# Substitutions in a minibinder against FK506-binding protein 1

The target is FK506-binding protein 1, a eukaryotic prolyl isomerase. Its site is a hydrophobic pocket lined with aromatic side chains and bordered by loops.

Target sequence: MGVTVENISAGDGKTFPQPGDSVTIHYVGTLLDGSKFDSSRDRGTPFVCRIGQGQVIRGWDEGVPQLSIGQKANLICTPDYAYGARGFPPVIPPNSTLKFEVELLKIN

Starting minibinder, 65 residues: SIEEIREGLESAKENLHKRPLRNFLKKIREAIEKEVEDEELKEEFMEELEEIIEEYEEIEEELNQ

The predicted pose of the binder on its target:
């Protein structure tokens, strides 16, 4: 599949985002070689978006709804679920698989 | 490289609604300033980037409501 969810620590196991929900998350994004390209934790401010609406890459739109509140997980996104063949130069090379350590802090 | 900058600008246009993008746009600006020696081309790239940034800021305002 285009996104793989790798659990790090459990959430409540009951409360999951629905399409259109607002989610508040912390994330750290890295290339597979470990190079960090972005981090909400470095900024000290969680990121807020509506999930399932195309406001984020497809890997998040499909991966974040699999997390329950409080869960921390890695979302491993193939290029098609991230920035594809073009990437996002100079930050994301072409055809990059991306890893996001995501913590779901809040829904709505 | 010039090629990398062109691809970055295209990615920015393709991904305007896929937040967050500020760090990516910042890096494109830095690459234009550092790597483009031809002043006419540099001005063209910067104008294109500024249009992208303006559109991104409008989208950010809409989505943060």
């Amino acid at each position: 599949m285009g996104v793989t969810v790798e659990n790090i620590s459990a959430g409540d196991g009951k409360t999951f985002p629905q399409p259109g929900d607002s989610v508040t998350i912390h994330y750290v994004g890295t290339l597979l070689d470990g190079s960090k390209f972005d981090s909400s934790r470095d900024r000290g401010t969680p990121f807020v978006c509506r999930i399932g609406q195309g406001q984020v890459i497809r890997g998040w739109d499909e991966g974040v709804p699999q997390l329950s509140i409080g869960q921390k997980a890695n979302l491993i996104c193939t290029p098609d679920y991230a920035y594809g063949a073009r990437g996002f130069p100079p930050v994301i090379p072409p055809n990059s698989t991306l890893k996001f350590e995501v913590e779901l802090l809040k829904i709505n | 490289s010039i090629e990398e900058i062109r691809e970055g600008l295209e990615s920015a246009k393709e991904n305007l609604h896929k937040r967050p993008l500020r760090n990516f746009l910042k890096k494109i600006r830095e690459a234009i300033e550092k790597e483009v020696e031809d002043e006419e081309l540099k001005e063209e790239f910067m104008e294109e980037l500024e249009e992208i940034i303006e559109e991104y800021e409008e989208i950010e305002e809409e989505l943060n409501q």

On the target, Y27, F47, V56, I57 and W60 line the pocket, Q55 sits at its edge, and a long loop from Y83 to I92 runs alongside. The binder lays helix 1 against that loop and puts the start of helix 2 into the pocket. All structures and binding effects described here, however plausible, are computed predictions rather than measurements. Each mutant is made from, and compared with, the best design so far, called the working design.

## 1. R19P, N23P, F24L

This mutant ranks far worse and yields no reliable bound model. In the starting binder, R19 hydrogen-bonds to target V48 and Q55, N23 bonds to the backbone of target F37, and F24 rests against the long loop. Proline lacks an amide hydrogen, so two prolines in helix 2 may disrupt both the helix and its polar contacts.

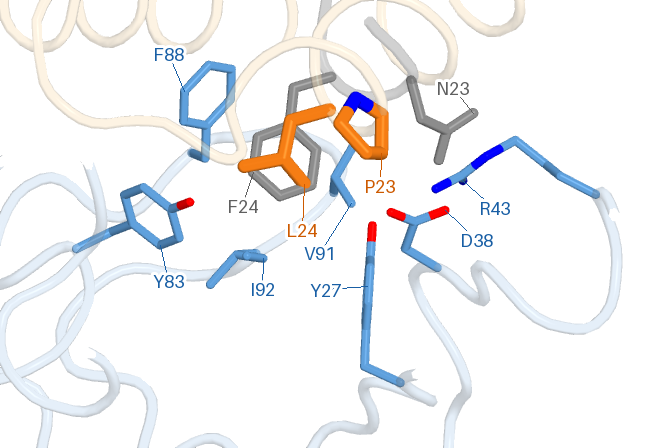
Binder F24L and N23P, with old side chains in gray and new ones in orange, near target Y27, D38, Y83 and F88 in blue. Dashes in these pictures mark polar contacts in a single prediction; only those that persist from model to model count as bonds in the text.

## 2. E4G, S11T, K18F

These substitutions are predicted to impair binding sharply. In binder helix 1, G4 gives up target P90, while T11 keeps target F88 but loses serine's hydrogen bond to the G87 backbone. In the binder's loop, F18 only grazes the pocket edge, where lysine lies against target V56 and I57. Binder E7 also loses its salt bridge to target R86, suggesting that helix 1 sits less snugly.

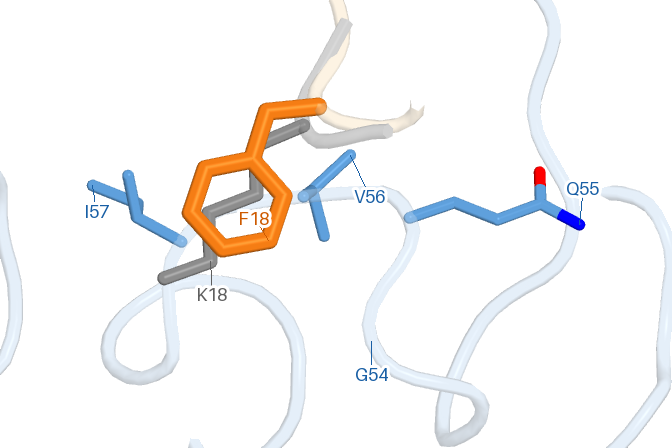
Binder K18F beside target G54, Q55, V56 and I57.

## 3. P20L, I28L

The pair ranks far better and becomes the working design. Near the start of binder helix 2, L20 keeps proline's contacts with target Y27 and F47 and also reaches W60. Farther along, binder L28 meets target P90 in place of F88. Fuller occupation of the aromatic pocket by leucine is the likely reason, although neither substitution is tested alone.

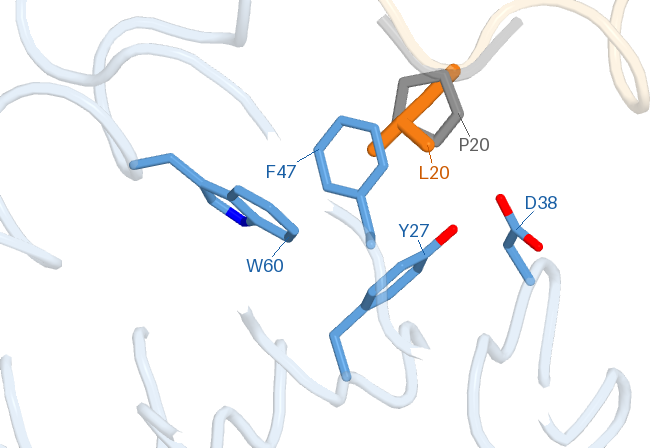
Binder P20L among target Y27, D38, F47 and W60.

## 4. S11A, F24L, L25M

This combination is expected to hurt considerably. Binder A11 touches target R86 and F88 but has no hydroxyl to bond with G87. Binder L24 holds the long loop while losing target F37, and binder M25, like the leucine it replaces, hardly reaches target F88. Either the missing hydrogen bond or the smaller side chain at position 24 could be responsible.

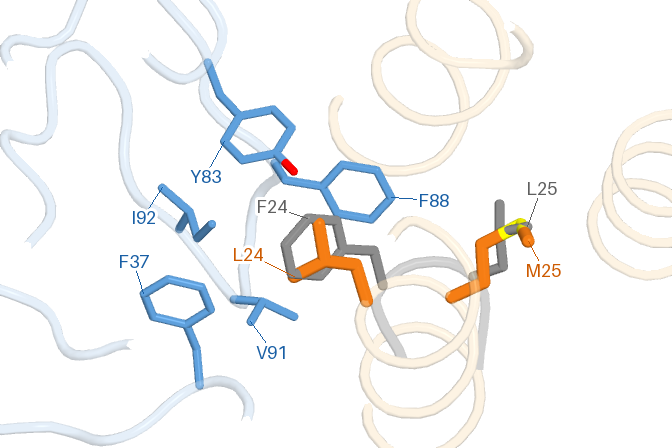
Binder F24L and L25M with target F37, Y83, F88, V91 and I92.

## 5. S11A, F24L

The double mutant also ranks far worse, so the previous drop does not require L25M. Again the binder loses the bond from position 11 to target G87 and the contact from position 24 to target F37. Binder K27 picks up target F37, apparently without compensating. The two substitutions remain entangled.

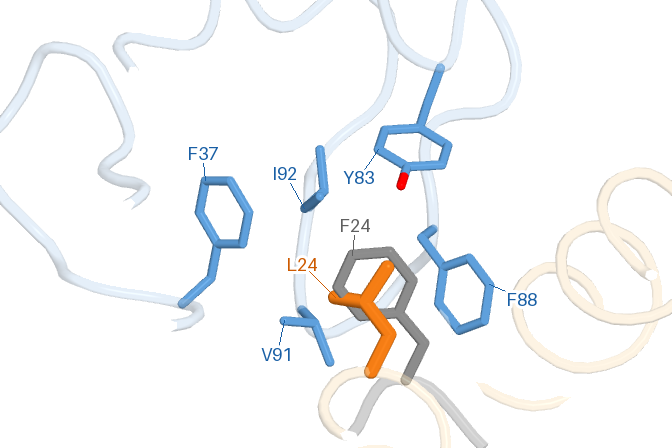
Binder F24L with target F37, Y83, F88, V91 and I92.

## 6. E7S, H17R

Predicted binding is essentially unchanged, and the working design stays. Binder S7 gives up the salt bridge to target R86, which suggests that this ion pair is dispensable, perhaps because binder E14 also pairs with that arginine. At binder loop position 17, both histidine and arginine merely skim target G54 and Q55.

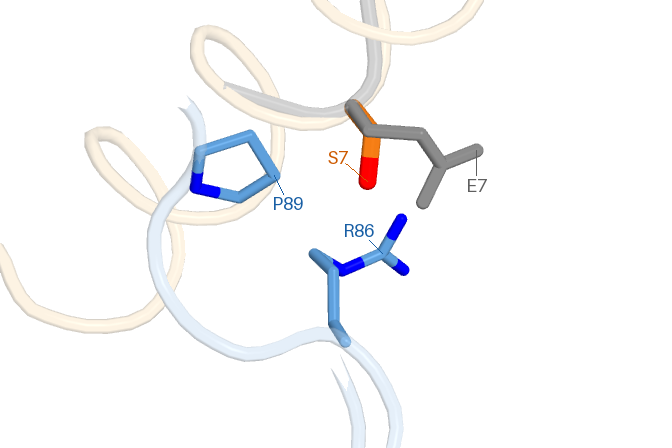
Binder E7S near target R86 and P89.

## 7. E7S, R19P

This mutant is predicted to impair binding severely, and it cannot be placed on the target with confidence. Since E7S is tolerated in mutant 6, suspicion falls on R19P. Binder R19 lies against target F47 and bonds to the backbones of V48 and Q55. Proline offers neither arginine's reach nor its hydrogen-bond donors.

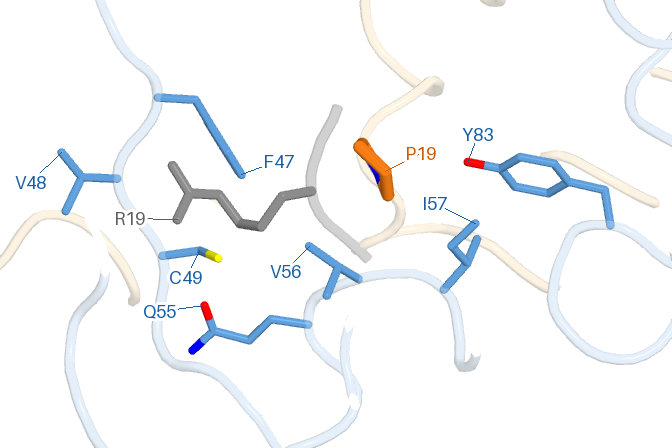
Binder R19P, laid onto the working design's pose, near target F47, V48, Q55 and V56.

## 8. L20F, F24V, K27V

The triple mutant ranks about the same and is not carried forward. Binder F20 extends its pocket contacts to target V56, I57 and F100, whereas the smaller V24 loses target Y83. Binder V27 touches target V91 just as lysine does. A gain in the pocket may be offset by that loss, or by valine's poor fit in helices.

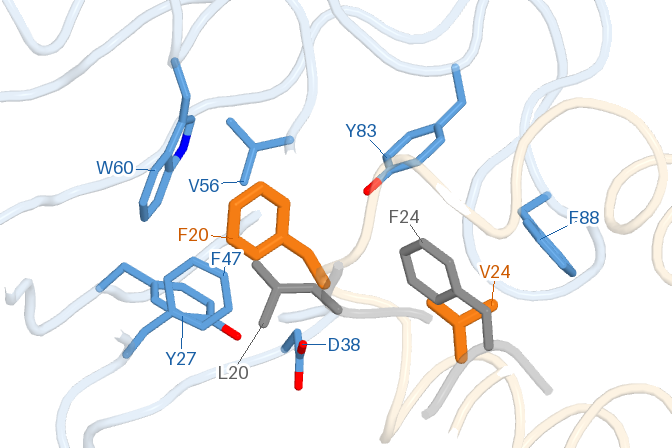
Binder L20F and F24V among target Y27, F47, V56, W60, Y83 and F88.

## 9. L20K, L28K

The two lysines are expected to hurt greatly, and no credible complex emerges. The binder leucines they replace face nonpolar surfaces: target Y27, F47 and W60 at position 20, and target P90 at position 28. Stripping water from a charge to bury it in the aromatic pocket is probably the larger cost.

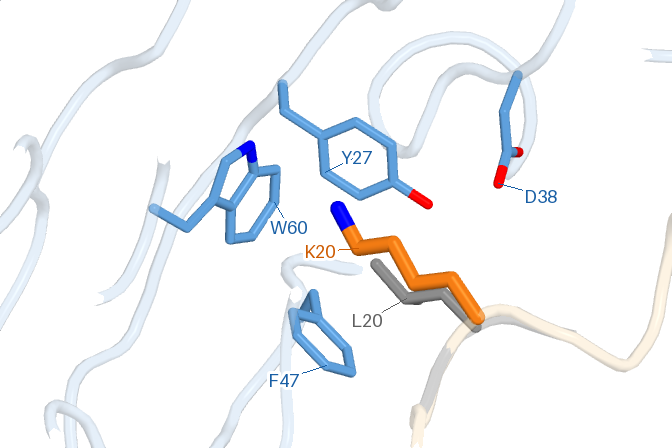
Binder L20K, laid onto the working design's pose, with target Y27, D38, F47 and W60.

## 10. E4W, S11W, H17L

This set ranks far worse, leaving the binding geometry uncertain. In the working design, binder E4 rests on target P89 and P90, binder H17 is peripheral, and binder S11 sits close enough to bond with the backbone of target G87. Tryptophan at position 11 plausibly crowds that close approach, though the other substitutions may contribute.

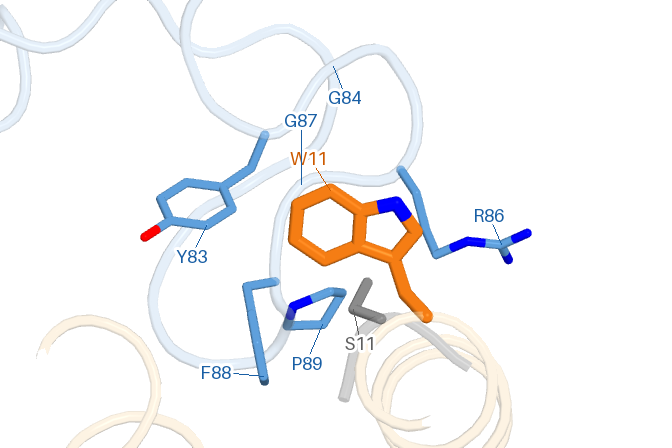
Binder S11W, laid onto the working design's pose, beside target Y83, R86, G87 and F88.

## 11. F24M, K27Y

The pair is predicted to impair binding. In binder helix 2, M24 retains target Y83, F88 and I92 but loses F37 and V91, while Y27 simply keeps lysine's contact with target V91. Flexible methionine may cover this hydrophobic patch less well, and a new hydrogen bond from binder N23 to target D38 does not appear to make up for it.

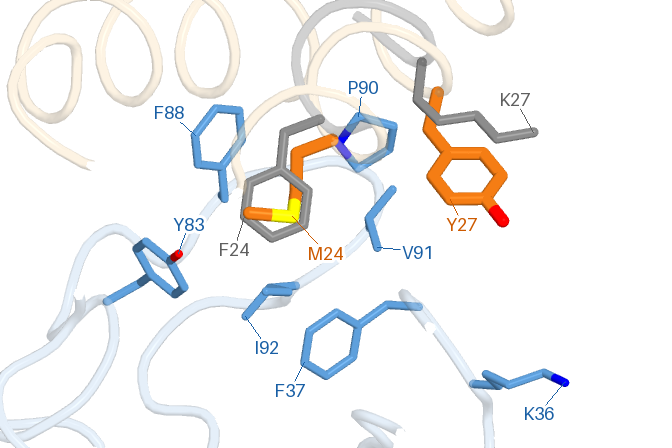
Binder F24M and K27Y near target F37, Y83, F88, V91 and I92.

## 12. E7Q, A12D, L28W

These substitutions are expected to hurt badly, and they give no dependable bound structure. Binder A12 normally faces the ring of target F88, a poor partner for a charged aspartate. Tryptophan may also be too bulky where binder L28 meets target P90. E7Q is a less likely cause, since mutant 6 tolerates losing that charge.

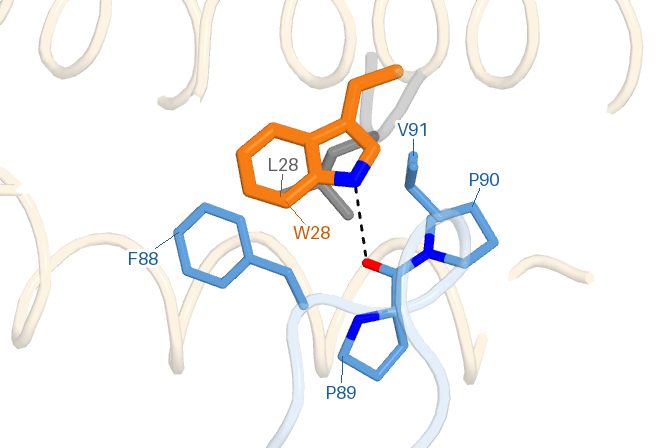
Binder L28W beside target F88, P89, P90 and V91.

## 13. H17R, K18N, F24L

This mutant is predicted to improve binding and becomes the working design. In the binder's loop, R17 stays peripheral, while N18 keeps target V56, gives up Q55 and I57, and gains a hydrogen bond to Y83. Binder L20 now also meets target V56 and I57. Binder L24 again loses target F37, and binder R19 and N23 lose their bonds to target V48 and F37, respectively.

K18N is a plausible source of the gain, since the short amide supplies a polar partner at the pocket rim, but it is not isolated. F24L is evidently acceptable in this setting, which points toward S11A as the liability in mutants 4 and 5.

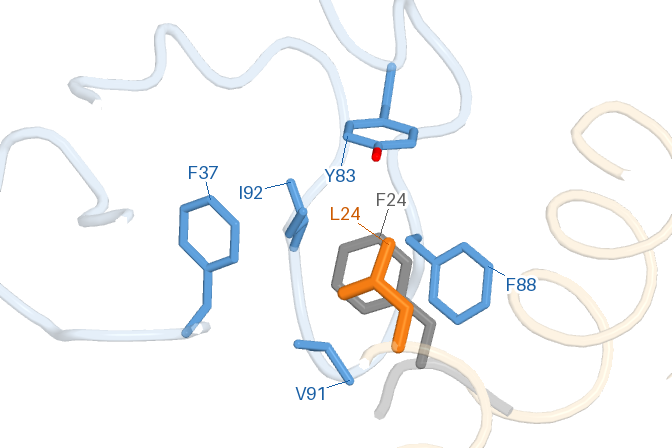
Binder F24L among target F37, Y83, F88, V91 and I92.

## 14. L20M, L28I

The pair ranks worse than the new working design. Binder M20 reaches target F100 but loses V56 and I57, and binder L24 loses target V91 and I92. Binder I28 touches target F88, as L28 now does. Branched leucine may fit the width of the pocket better than linear methionine, although a cost from isoleucine cannot be excluded.

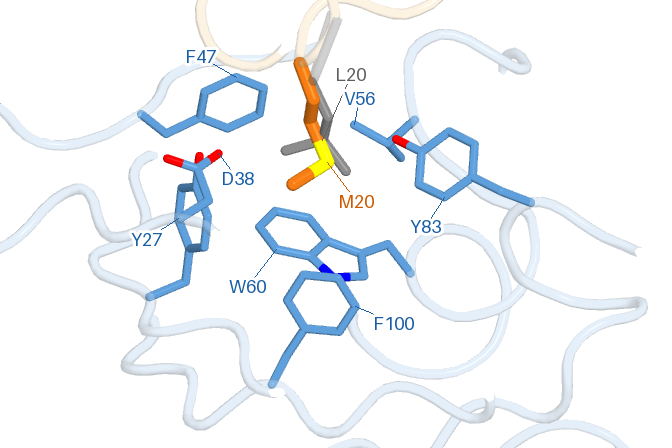
Binder L20M among target Y27, F47, V56, W60 and F100.

## 15. S11A, R19P, L20M

This combination is predicted to impair binding strongly. Binder A11 loses the hydrogen bond to target G87. Binder P19 still contacts target F47 and Q55 and adds V56, but the main-chain bond with Q55 disappears. Binder M20 again lets go of target V56 and I57. Losing backbone anchors on both sides of the site probably compounds a poorer pocket fit.

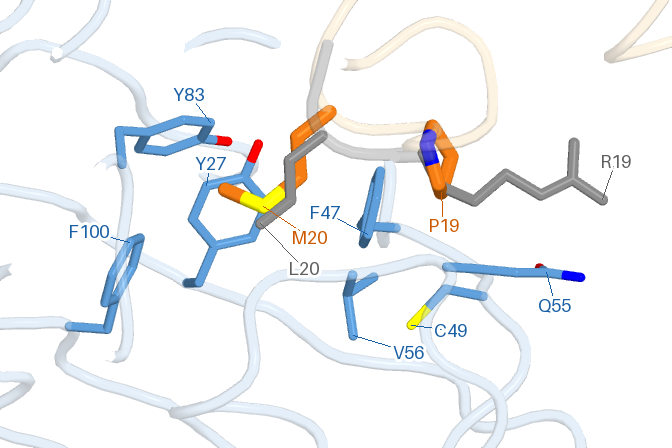
Binder L20M and R19P near target Y27, F47, Q55, V56 and F100.

## 16. E7S, N15H

The mutant ranks level with the working design, which is kept. Binder S7 replaces the salt bridge to target R86 with a hydrogen bond and still touches P89. In the binder's loop, H15 rests against target Y83 as asparagine does. Both substitutions seem to preserve the roles of the original residues.

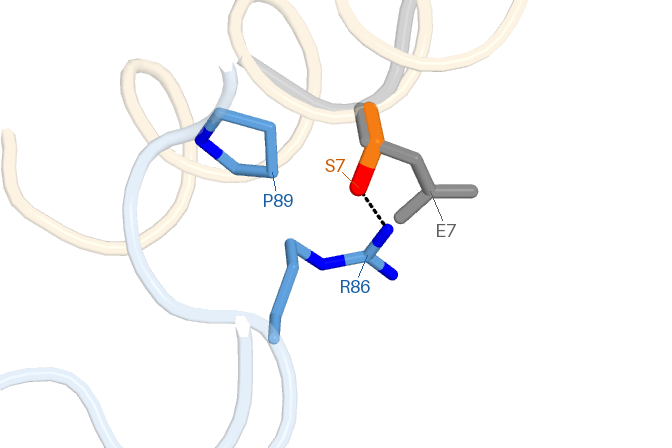
Binder E7S with target R86 and P89.

## 17. R17G, L21A

These truncations are expected to hurt. Binder A21 scarcely reaches target F88, which leucine covers, and binder A12 loses that ring too. Binder G17 remains marginal to the interface, yet neighboring N18 loses its bond to target Y83. Thinner hydrophobic packing and a more flexible loop are both reasonable explanations.

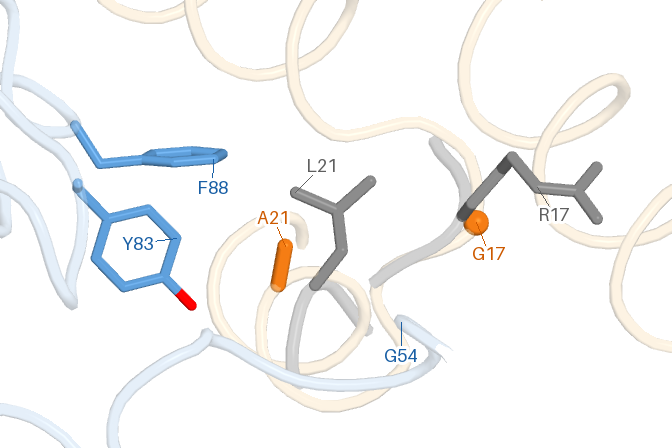
Binder R17G and L21A near target G54, Y83 and F88.

## 18. E4Y, E10S, N18Q

This mutant ranks far worse, with no trustworthy placement on the target. In the working design, binder E4 meets target P89 and P90, E10 meets target R86, and N18 bonds to target Y83. Glutamine's extra methylene may misplace the amide, and serine may weaken helix 1, but there are no new contacts to identify the cause.

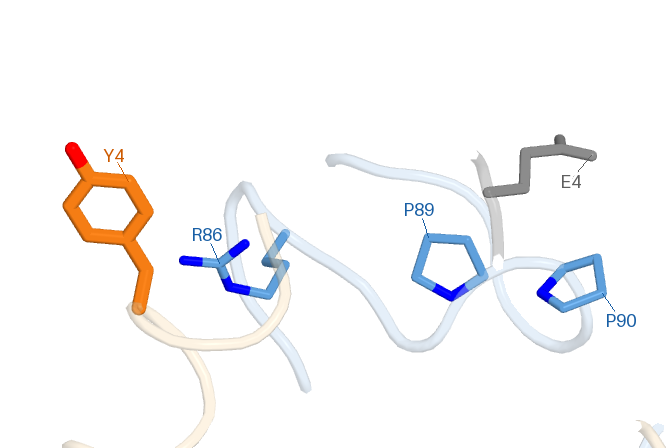
Binder E4Y, laid onto the working design's pose, beside target R86, P89 and P90.

## The final design and what the target wants

The best design overall is mutant 13, which carries H17R, K18N, P20L, F24L and I28L and ranks far better than the start.

Final sequence: SIEEIREGLESAKENLRNRLLRNLLKKLREAIEKEVEDEELKEEFMEELEEIIEEYEEIEEELNQ

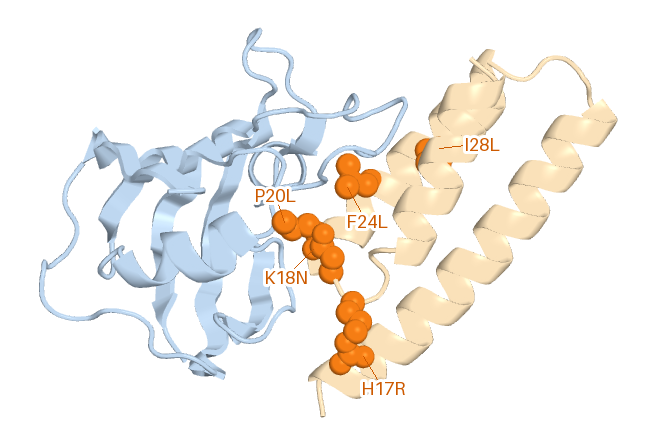
The final complex, with the target in pale blue, the binder in pale orange and side chains that differ from the start as orange spheres.

The predictions favor a sizeable hydrophobic side chain at binder position 20, inside the pocket formed by target Y27, F47, V56, I57 and W60. Leucine is best supported, and phenylalanine appears workable. Around target F88, they favor a nonpolar binder face made of A12 and leucines at 21, 24 and 28, with phenylalanine also acceptable at 24.

Polar anchors appear to hold this core in place. The favored binder residues are serine at 11 for the backbone of target G87, asparagine at 18 for target Y83, and arginine at 19 with its main-chain bond to target Q55. Binder E14 pairs with target R86, while binder positions 7, 15 and 17 accept the polar replacements serine, histidine and arginine, respectively.

The predictions disfavor replacing binder S11, placing proline at 19, putting charge at 12, 20 or 28, using methionine at 20 or 24, and trimming L21 alongside a glycine in the loop. Because every mutant combines substitutions, these preferences for individual positions remain inferences.